# Minibinder variants against a Trichinellida fatty-acid binding protein

The target was a cytosolic fatty-acid binding proteins domain-containing protein from Trichinellida.

Target sequence: MSAKFVGRYKLTSSENFEAFMKELVSIGVNFMLRKLAHAAIVTVEIIEEEDGYWTLKNDSPFRHLQVRFRLGEPVEETTPDGRRVMTTFTMDGDKLIQYQKATKSNEKDTIITRELRDDKLITTCRCEDVSCVRVLHRID

Starting binder sequence: SKRRKLEKLLKFLEKQAEKTEEIIEELEKEEDDEEAAFDLRQYKRYYRVLKEVIEEVKRQLEAMQ

Here is the predicted structure of the unmutated complex.
């Protein structure tokens, strides 16, 4: 995993996020809560640790979450929308891919792909055939 | 129950509105800081949507009486 991901990022825009949220079965909330989640202030921090470990922090008004991981090794985490998933991080070229495997039968798997373009962290979230794109701007 | 869940949500949302308003007031004191200006725009947008959601939750609670 490249050290170029290290830093703090702040969400600047989202595309199709409300449709992606609607596809997630763990969100049993009305359209107004999806609109609020769309407008939420989100900060992501990626930290390089020791022994091939990394920490990804996801902070919002609703949740302050982190996952400590090593590439290829499954780890349990809570998603920002409240699901408990088994997550595996991998690299595909310059892309950091986060596979989130559902732990409940009524919940769906999700895939989050992160790519750096200049000072932006381009984050694509996919659930089945519904995708959203979230752009975060590096702030340090 | 659905009513109890909405009441807890309303309480959470109203506390968020208070915190967001305080953050906005603090950020307005730092007009020349580029990071503060960016944050101010985002917090004002969030506050606007938050007030709309609060009103909708209140309407749903009233409809359950």
């Amino acid at each position: 995993m490249s050290a170029k991901f290290v830093g703090r990022y702040k969400l600047t825009s989202s595309e199709n996020f409300e449709a992606f949220m609607k596809e997630l079965v763990s969100i049993g909330v009305n359209f107004m809560l999806r609109k609020l989640a769309h407008a939420a202030i989100v900060t992501v921090e990626i930290i390089e640790e020791e022994d091939g470990y990394w920490t990804l922090k996801n902070d919002s008004p609703f949740r302050h979450l982190q996952v400590r991981f090593r590439l290829g090794e499954p780890v349990e985490e809570t998603t920002p929308d409240g699901r408990r998933v088994m997550t595996t991080f991998t690299m595909d070229g310059d892309k950091l891919i986060q596979y989130q495997k559902a732990t409940k039968s009524n919940e769906k798997d999700t895939i989050i792909t992160r790519e750096l373009r200049d000072d932006k962290l381009i984050t694509t979230c996919r659930c089945e055939d519904v995708s959203c794109v979230r752009v975060l701007h590096r702030i340090d | 129950s659905k009513r109890r869940k909405l009441e807890k949500l309303l309480k959470f949302l109203e506390k968020q509105a208070e915190k967001t308003e305080e953050i906005i007031e603090e950020l307005e004191k730092e007009e020349d800081d580029e990071e503060a200006a960016f944050d101010l725009r985002q917090y004002k947008r969030y506050y606007r949507v938050l007030k709309e959601v609060i009103e909708e939750v209140k309407r749903q609670l009233e409809a359950m009486q």

All structures, and every gain, loss or lack of change in binding, were computed rather than measured.

## R45M + Y46I

The starting design served as the first reference. On the binder's second helix, Arg45 grazed target His38 and Ala39, while Tyr46 lay against target Leu36, Ala39, Ala40, Ile41 and Pro61. Predicted binding was reduced, and the variant had no reliable pose. Isoleucine probably could not cover the patch that the ring had spanned, although the two replacements were not separated.

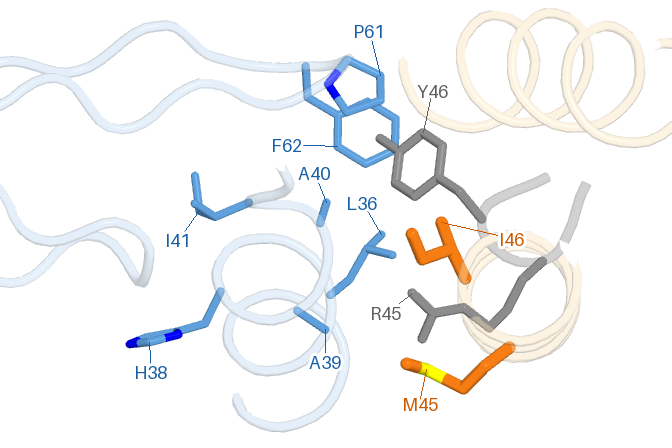
Y46I and R45M near target Leu36, Ala39, Ile41 and Pro61, with old side chains gray, new ones orange and target residues blue. The close-ups each come from a single predicted structure, whose polar contacts are dashed; the description keeps to bonds found in a majority of the models.

## Q42F + E56F + Q60E

Along the same helix, Gln42 hydrogen-bonded to the backbone of target Leu11, Glu56 rested on target Met32, and Gln60 brushed target Asn30. The variant had weaker predicted binding and could not be placed with confidence. Phenylalanine cannot make the glutamine's hydrogen bond, which was one possible cost.

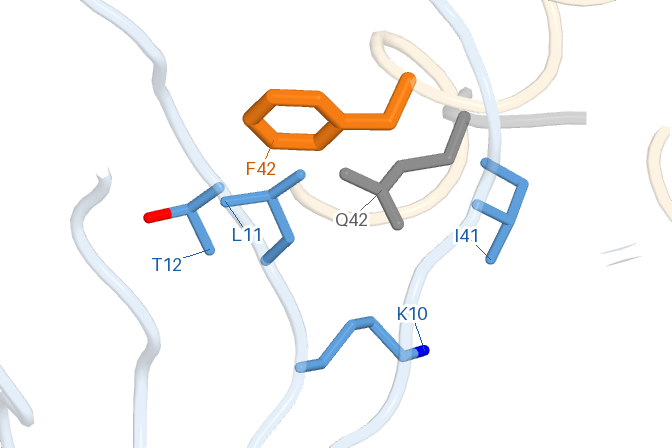
Q42F beside target Lys10, Leu11, Thr12 and Ile41.

## Q16I + E56V

Gln16, on the binder's first helix, sat against target Pro61 and hydrogen-bonded to its backbone; Glu56 met target Met32. Predicted binding fell, leaving the pose uncertain. Both replacements were short, β-branched and nonpolar, so reach and hydrogen bonding may both have suffered.

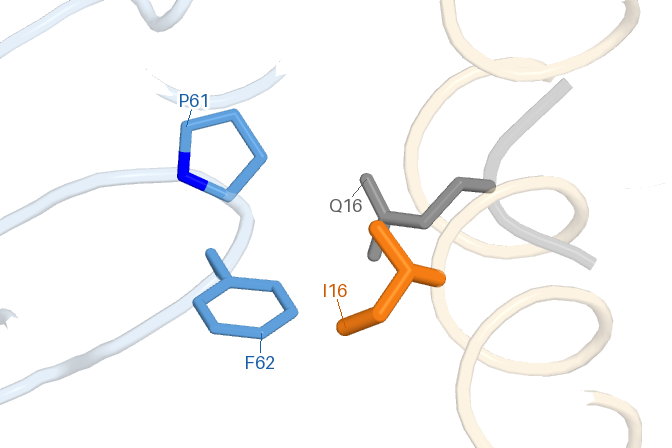
Q16I beside target Pro61 and Phe62.

## Y46M + L50V + E52V

Binder Tyr46 covered the target patch from Leu36 to Ile41, plus Pro61. Binder Leu50 also met Leu36, and Glu52 skimmed target Met32. Predicted binding was weaker, with no dependable model of the complex. Flexible methionine may have been a poor substitute for a flat ring.

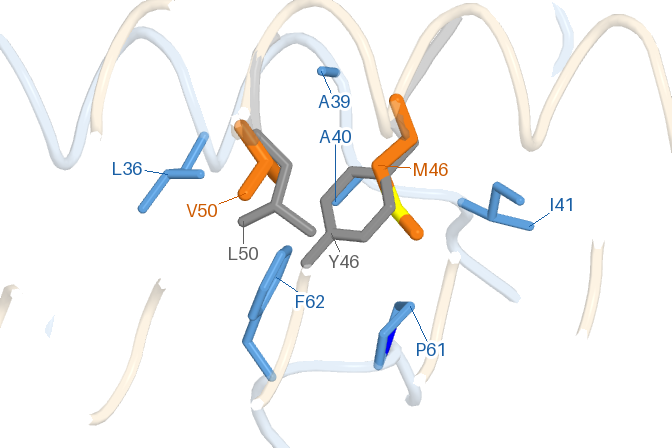
Y46M and L50V near target Leu36, Ala39, Ile41 and Pro61.

## L9V + L50I

These binder leucines, one on each helix, contacted target Leu33 and Leu36, respectively. Replacing both reduced predicted binding and left the docking unresolved. The side chains stayed hydrophobic, so shape may have mattered: valine is shorter than leucine, and β-branching suits helices less well.

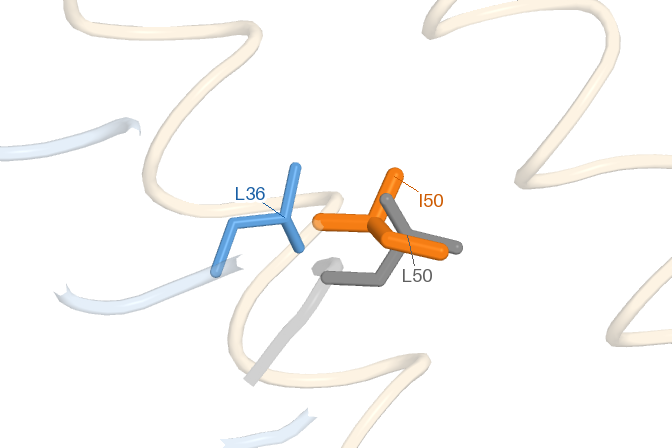
L50I beside target Leu36.

## F38L + L50V + Q60Y

In the reference, Phe38 lay over target strand residues Lys10 and Thr12, Leu50 met target Leu36, and Gln60 grazed target Asn30. Predicted binding was essentially unchanged, and the variant was not adopted. Binder Leu38 and Tyr60 made no lasting contact, Val50 only brushed Leu36, and Tyr46 lost its packing there. The contacts given up were apparently dispensable in this combination.

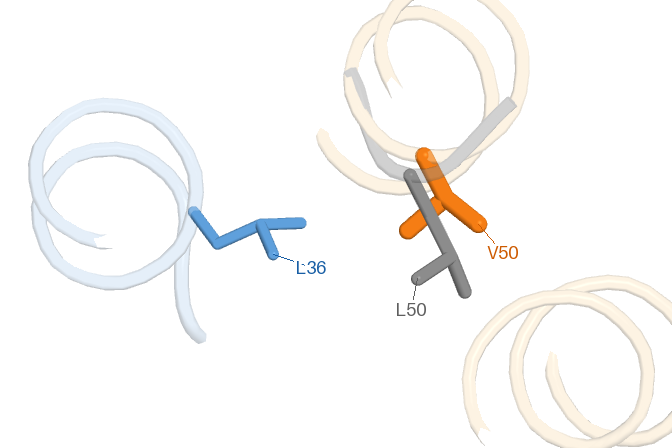
L50V beside target Leu36.

## L9A + R45D

Binder Leu9 contacted target Leu33, and Arg45 lightly touched target His38 and Ala39. Predicted binding was reduced, and no trustworthy pose emerged. Alanine probably fell short of Leu33, but the charge reversal at position 45 could also have contributed.

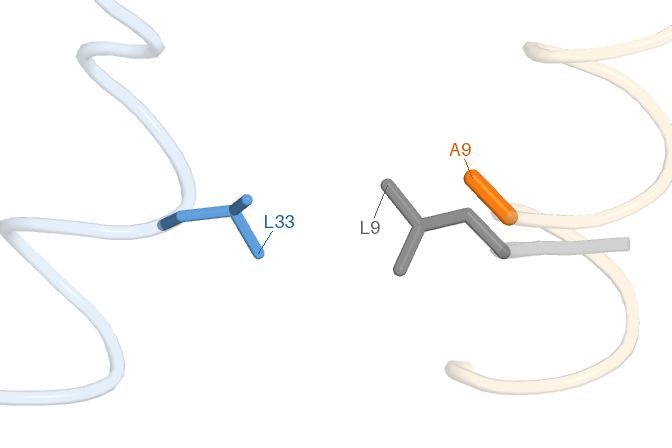
L9A beside target Leu33.

## D39K + Y43D

Binder Asp39 formed a salt bridge with target Lys10, while Tyr43 leaned on target Ile41. The pair weakened predicted binding, and the binder's placement became uncertain. Plausibly, lysine was repelled by Lys10 and aspartate made a poor neighbor for nonpolar Ile41.

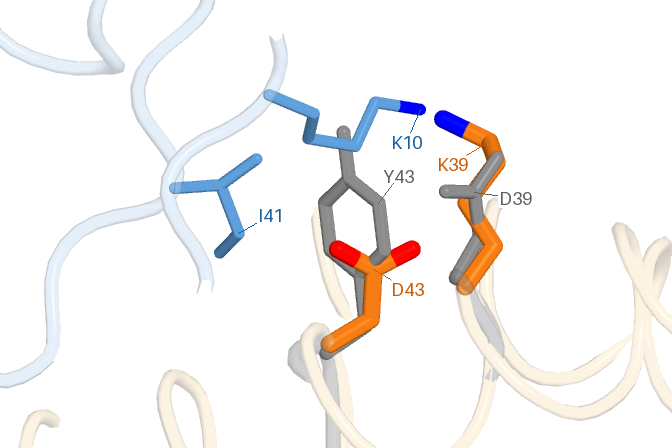
D39K and Y43D, overlaid on the reference pose, with target Lys10 and Ile41.

## Q42V + R45A + E52A

Binder Gln42 hydrogen-bonded to the target Leu11 backbone. Arg45 had marginal contact with target His38 and Ala39, as did Glu52 with target Met32. Predicted binding was weaker, without a reliable pose. Removing these long polar side chains may have cost interactions around the interface rim.

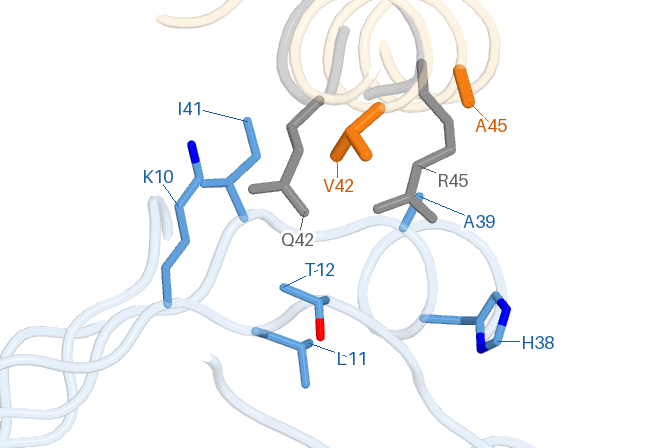
Q42V and R45A near target Lys10, Leu11, His38 and Ala39.

## Y43W + Y46F

Binder Tyr43 touched target Ile41, and Tyr46 spanned target Leu36, Ala39, Ala40, Ile41 and Pro61. Predicted binding improved, making this variant the reference. Trp43 reached Pro61 as well as Ile41, while Phe46 kept the tyrosine's contacts and added target Phe62. Broader aromatic coverage of these nonpolar loop residues was a likely reason, though neither replacement was tested alone.

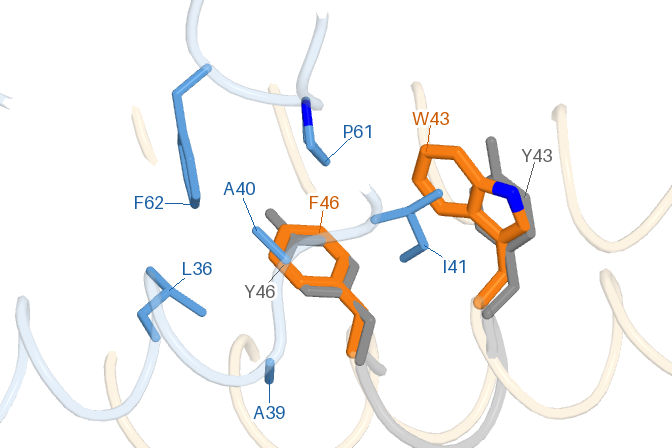
Y46F and Y43W near target Leu36, Ile41, Pro61 and Phe62.

## F46Y + V53L + V57A

Binder Phe46 occupied the patch that included target Phe62. Farther along the helix, Val53 rested on target Met32 and Val57 grazed it. Predicted binding was much stronger, and all three replacements were carried forward.

Tyr46 gave up Phe62, but Leu53 bridged Met32 and target Leu36, and Ala57 settled against Met32. Binder Leu9 also gained Met32, and Arg45 hydrogen-bonded to the target Ala39 backbone. Target Lys35 lost its packing with binder Val49 and its salt bridge with binder Glu52. A longer side chain at 53 and a smaller one at 57 may have seated the helices better around Met32.

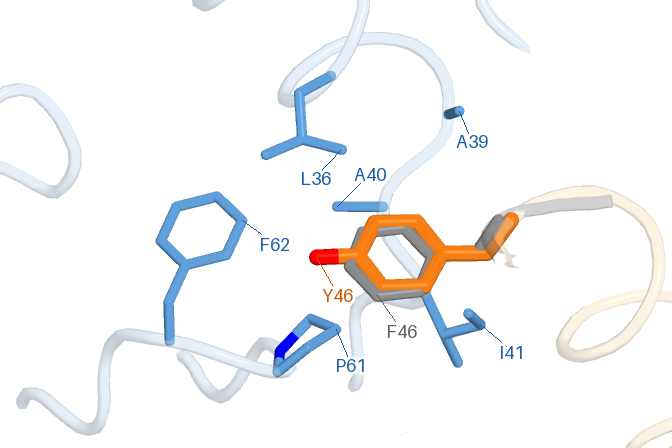
F46Y near target Leu36, Ile41, Pro61 and Phe62.

## F12I + R45M + L53I

Binder Phe12 lay against target Phe62, Arg45 touched and hydrogen-bonded to target Ala39, and Leu53 contacted target Met32 and Leu36. Predicted binding dropped sharply, and no credible pose was found. The loss of an aromatic pairing, the missing hydrogen bond or the altered branching at 53 could each have contributed.

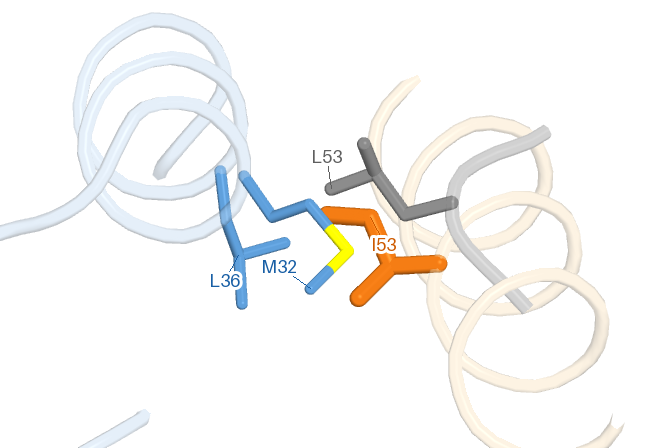
L53I beside target Met32 and Leu36.

## L9M + I23T

On the binder's first helix, Leu9 contacted target Met32 and Leu33, whereas Ile23 had no persistent target contact. With stronger predicted binding, this variant became the reference. Met9 kept the same partners and Thr23 stayed clear of the target, so the contacts did not explain the gain. Methionine's flexibility may have allowed a closer fit.

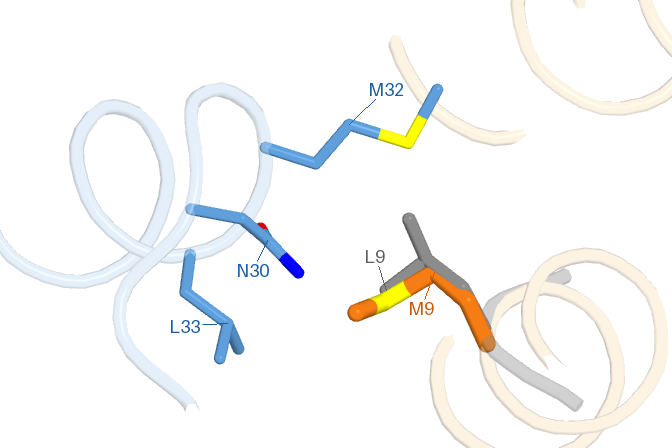
L9M beside target Asn30, Met32 and Leu33.

## L6R + Y46F

Binder Leu6 skimmed target Met32, and Tyr46 covered its usual patch around target Ala39 and Pro61. Predicted binding was greatly reduced. Arg6 grazed target Asn30 instead, Phe46 again added target Phe62, and binder Gln42 lost its hydrogen bond to target Leu11.

Phe46 had earlier been part of an improvement, so it could not simply be blamed. A charge near the hydrophobic Met32 region may have been costly, or tyrosine may have suited this background better.

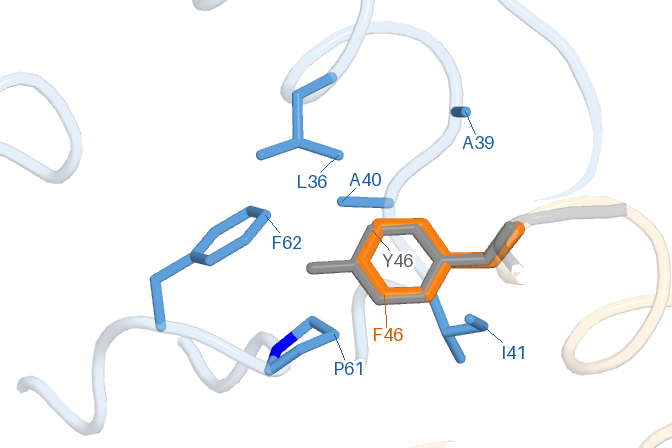
Y46F near target Leu36, Ile41, Pro61 and Phe62.

## R45Y + L53P

In the reference, Arg45 only brushed target His38 and Ala39, while Leu53 nestled against target Met32, Lys35 and Leu36. The variant had far weaker predicted binding and no dependable pose. Proline lacks the backbone NH needed within a helix and probably distorted this stretch, besides removing the leucine's packing.

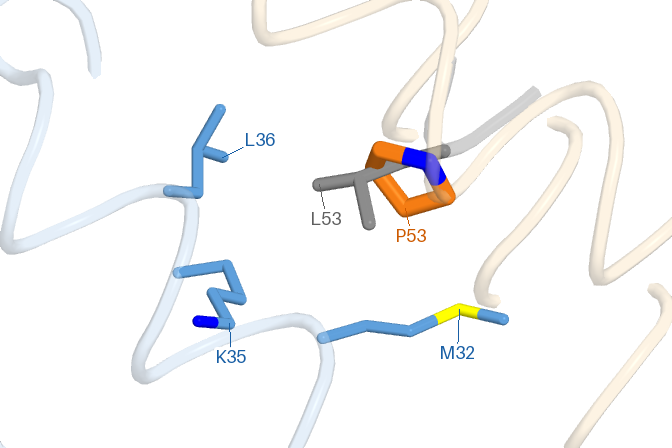
L53P, overlaid on the reference pose, with target Met32, Lys35 and Leu36.

## F12V + L53W + Q60L

Binder Phe12 contacted target Leu36 and Phe62, Leu53 met target Met32, Lys35 and Leu36, and Gln60 grazed Met32. Predicted binding was again much reduced, with the placement unresolved. Valine may have left a gap beside Phe62, while tryptophan may have been too bulky against the target helix.

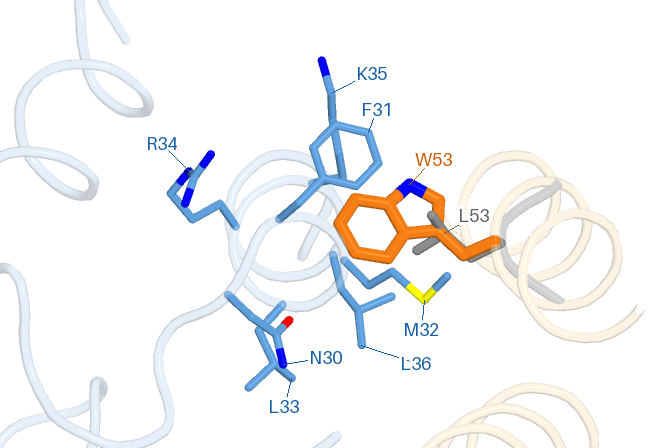
L53W, overlaid on the reference pose, with target residues Asn30 through Leu36.

## K5R + L50A + Q60E

Binder Lys5 had no lasting target contact, Leu50 rested on target Leu36, and Gln60 lightly touched target Met32. Predicted binding improved, and the replacements were kept. Arg5 stayed off the target, Ala50 only grazed Leu36, and Glu60 brushed target Phe31 and Met32.

Binder Val49 gained Leu36, and Gln16 regained its hydrogen bond to target Pro61. Meanwhile, binder Phe12 lost Leu36, Gln16 lost target Phe62, and Gln42 lost its bond to target Leu11. Alanine may have let the helix resettle, but these mixed changes offered no clear explanation.

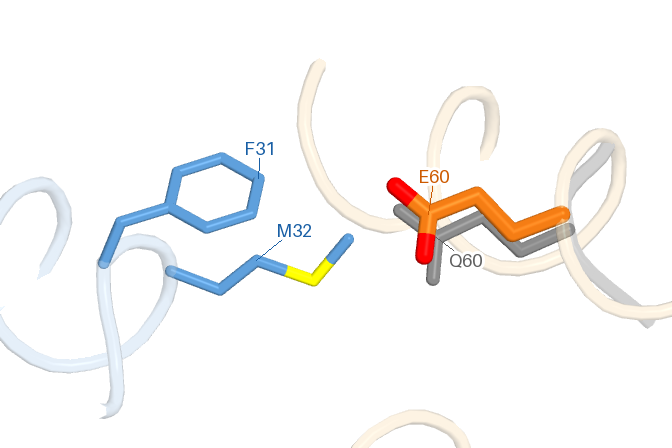
Q60E beside target Phe31 and Met32.

## The resulting design

This last variant was the best overall, with a confidently modelled interface and far stronger predicted binding than the start. It carried K5R + L9M + I23T + Y43W + L50A + V53L + V57A + Q60E.

Final binder sequence: SKRRRLEKMLKFLEKQAEKTEETIEELEKEEDDEEAAFDLRQWKRYYRVAKELIEEAKRELEAMQ

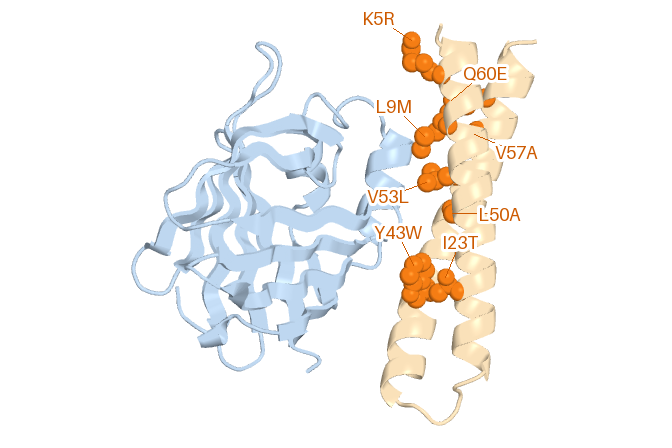
The final complex, with the target pale blue, the binder pale orange and side chains that differ from the start as orange spheres.

## What the predictions favored

Because replacements always came in groups, these preferences were inferred. The predictions favored aromatic cover for the target's nonpolar loops: tryptophan at binder position 43 against Ile41 and Pro61, phenylalanine at 12 against Phe62, and a ring at 46 spanning Leu36, Ala39, Ala40, Ile41 and Pro61. Tyrosine held that position in the best designs.

Around target Met32, Leu33 and Leu36, they favored fitted hydrophobic side chains on the binder: Leu6, Met9, Val49, Leu53 and a small Ala57, with Glu56 lying alongside. Position 50 tolerated alanine. At the edges, the best design kept binder Asp39 paired with target Lys10 and binder Gln16 bonded to the Pro61 backbone. Every variant replacing binder Gln42 or Arg45 had weaker predicted binding, although neither made a firm final contact.

The predictions argued against non-aromatic residues at binder positions 12 and 46, short side chains at 9, and isoleucine, proline or tryptophan at 53. They also disfavored variants with positive charge at 6 or 39, or negative charge at 43.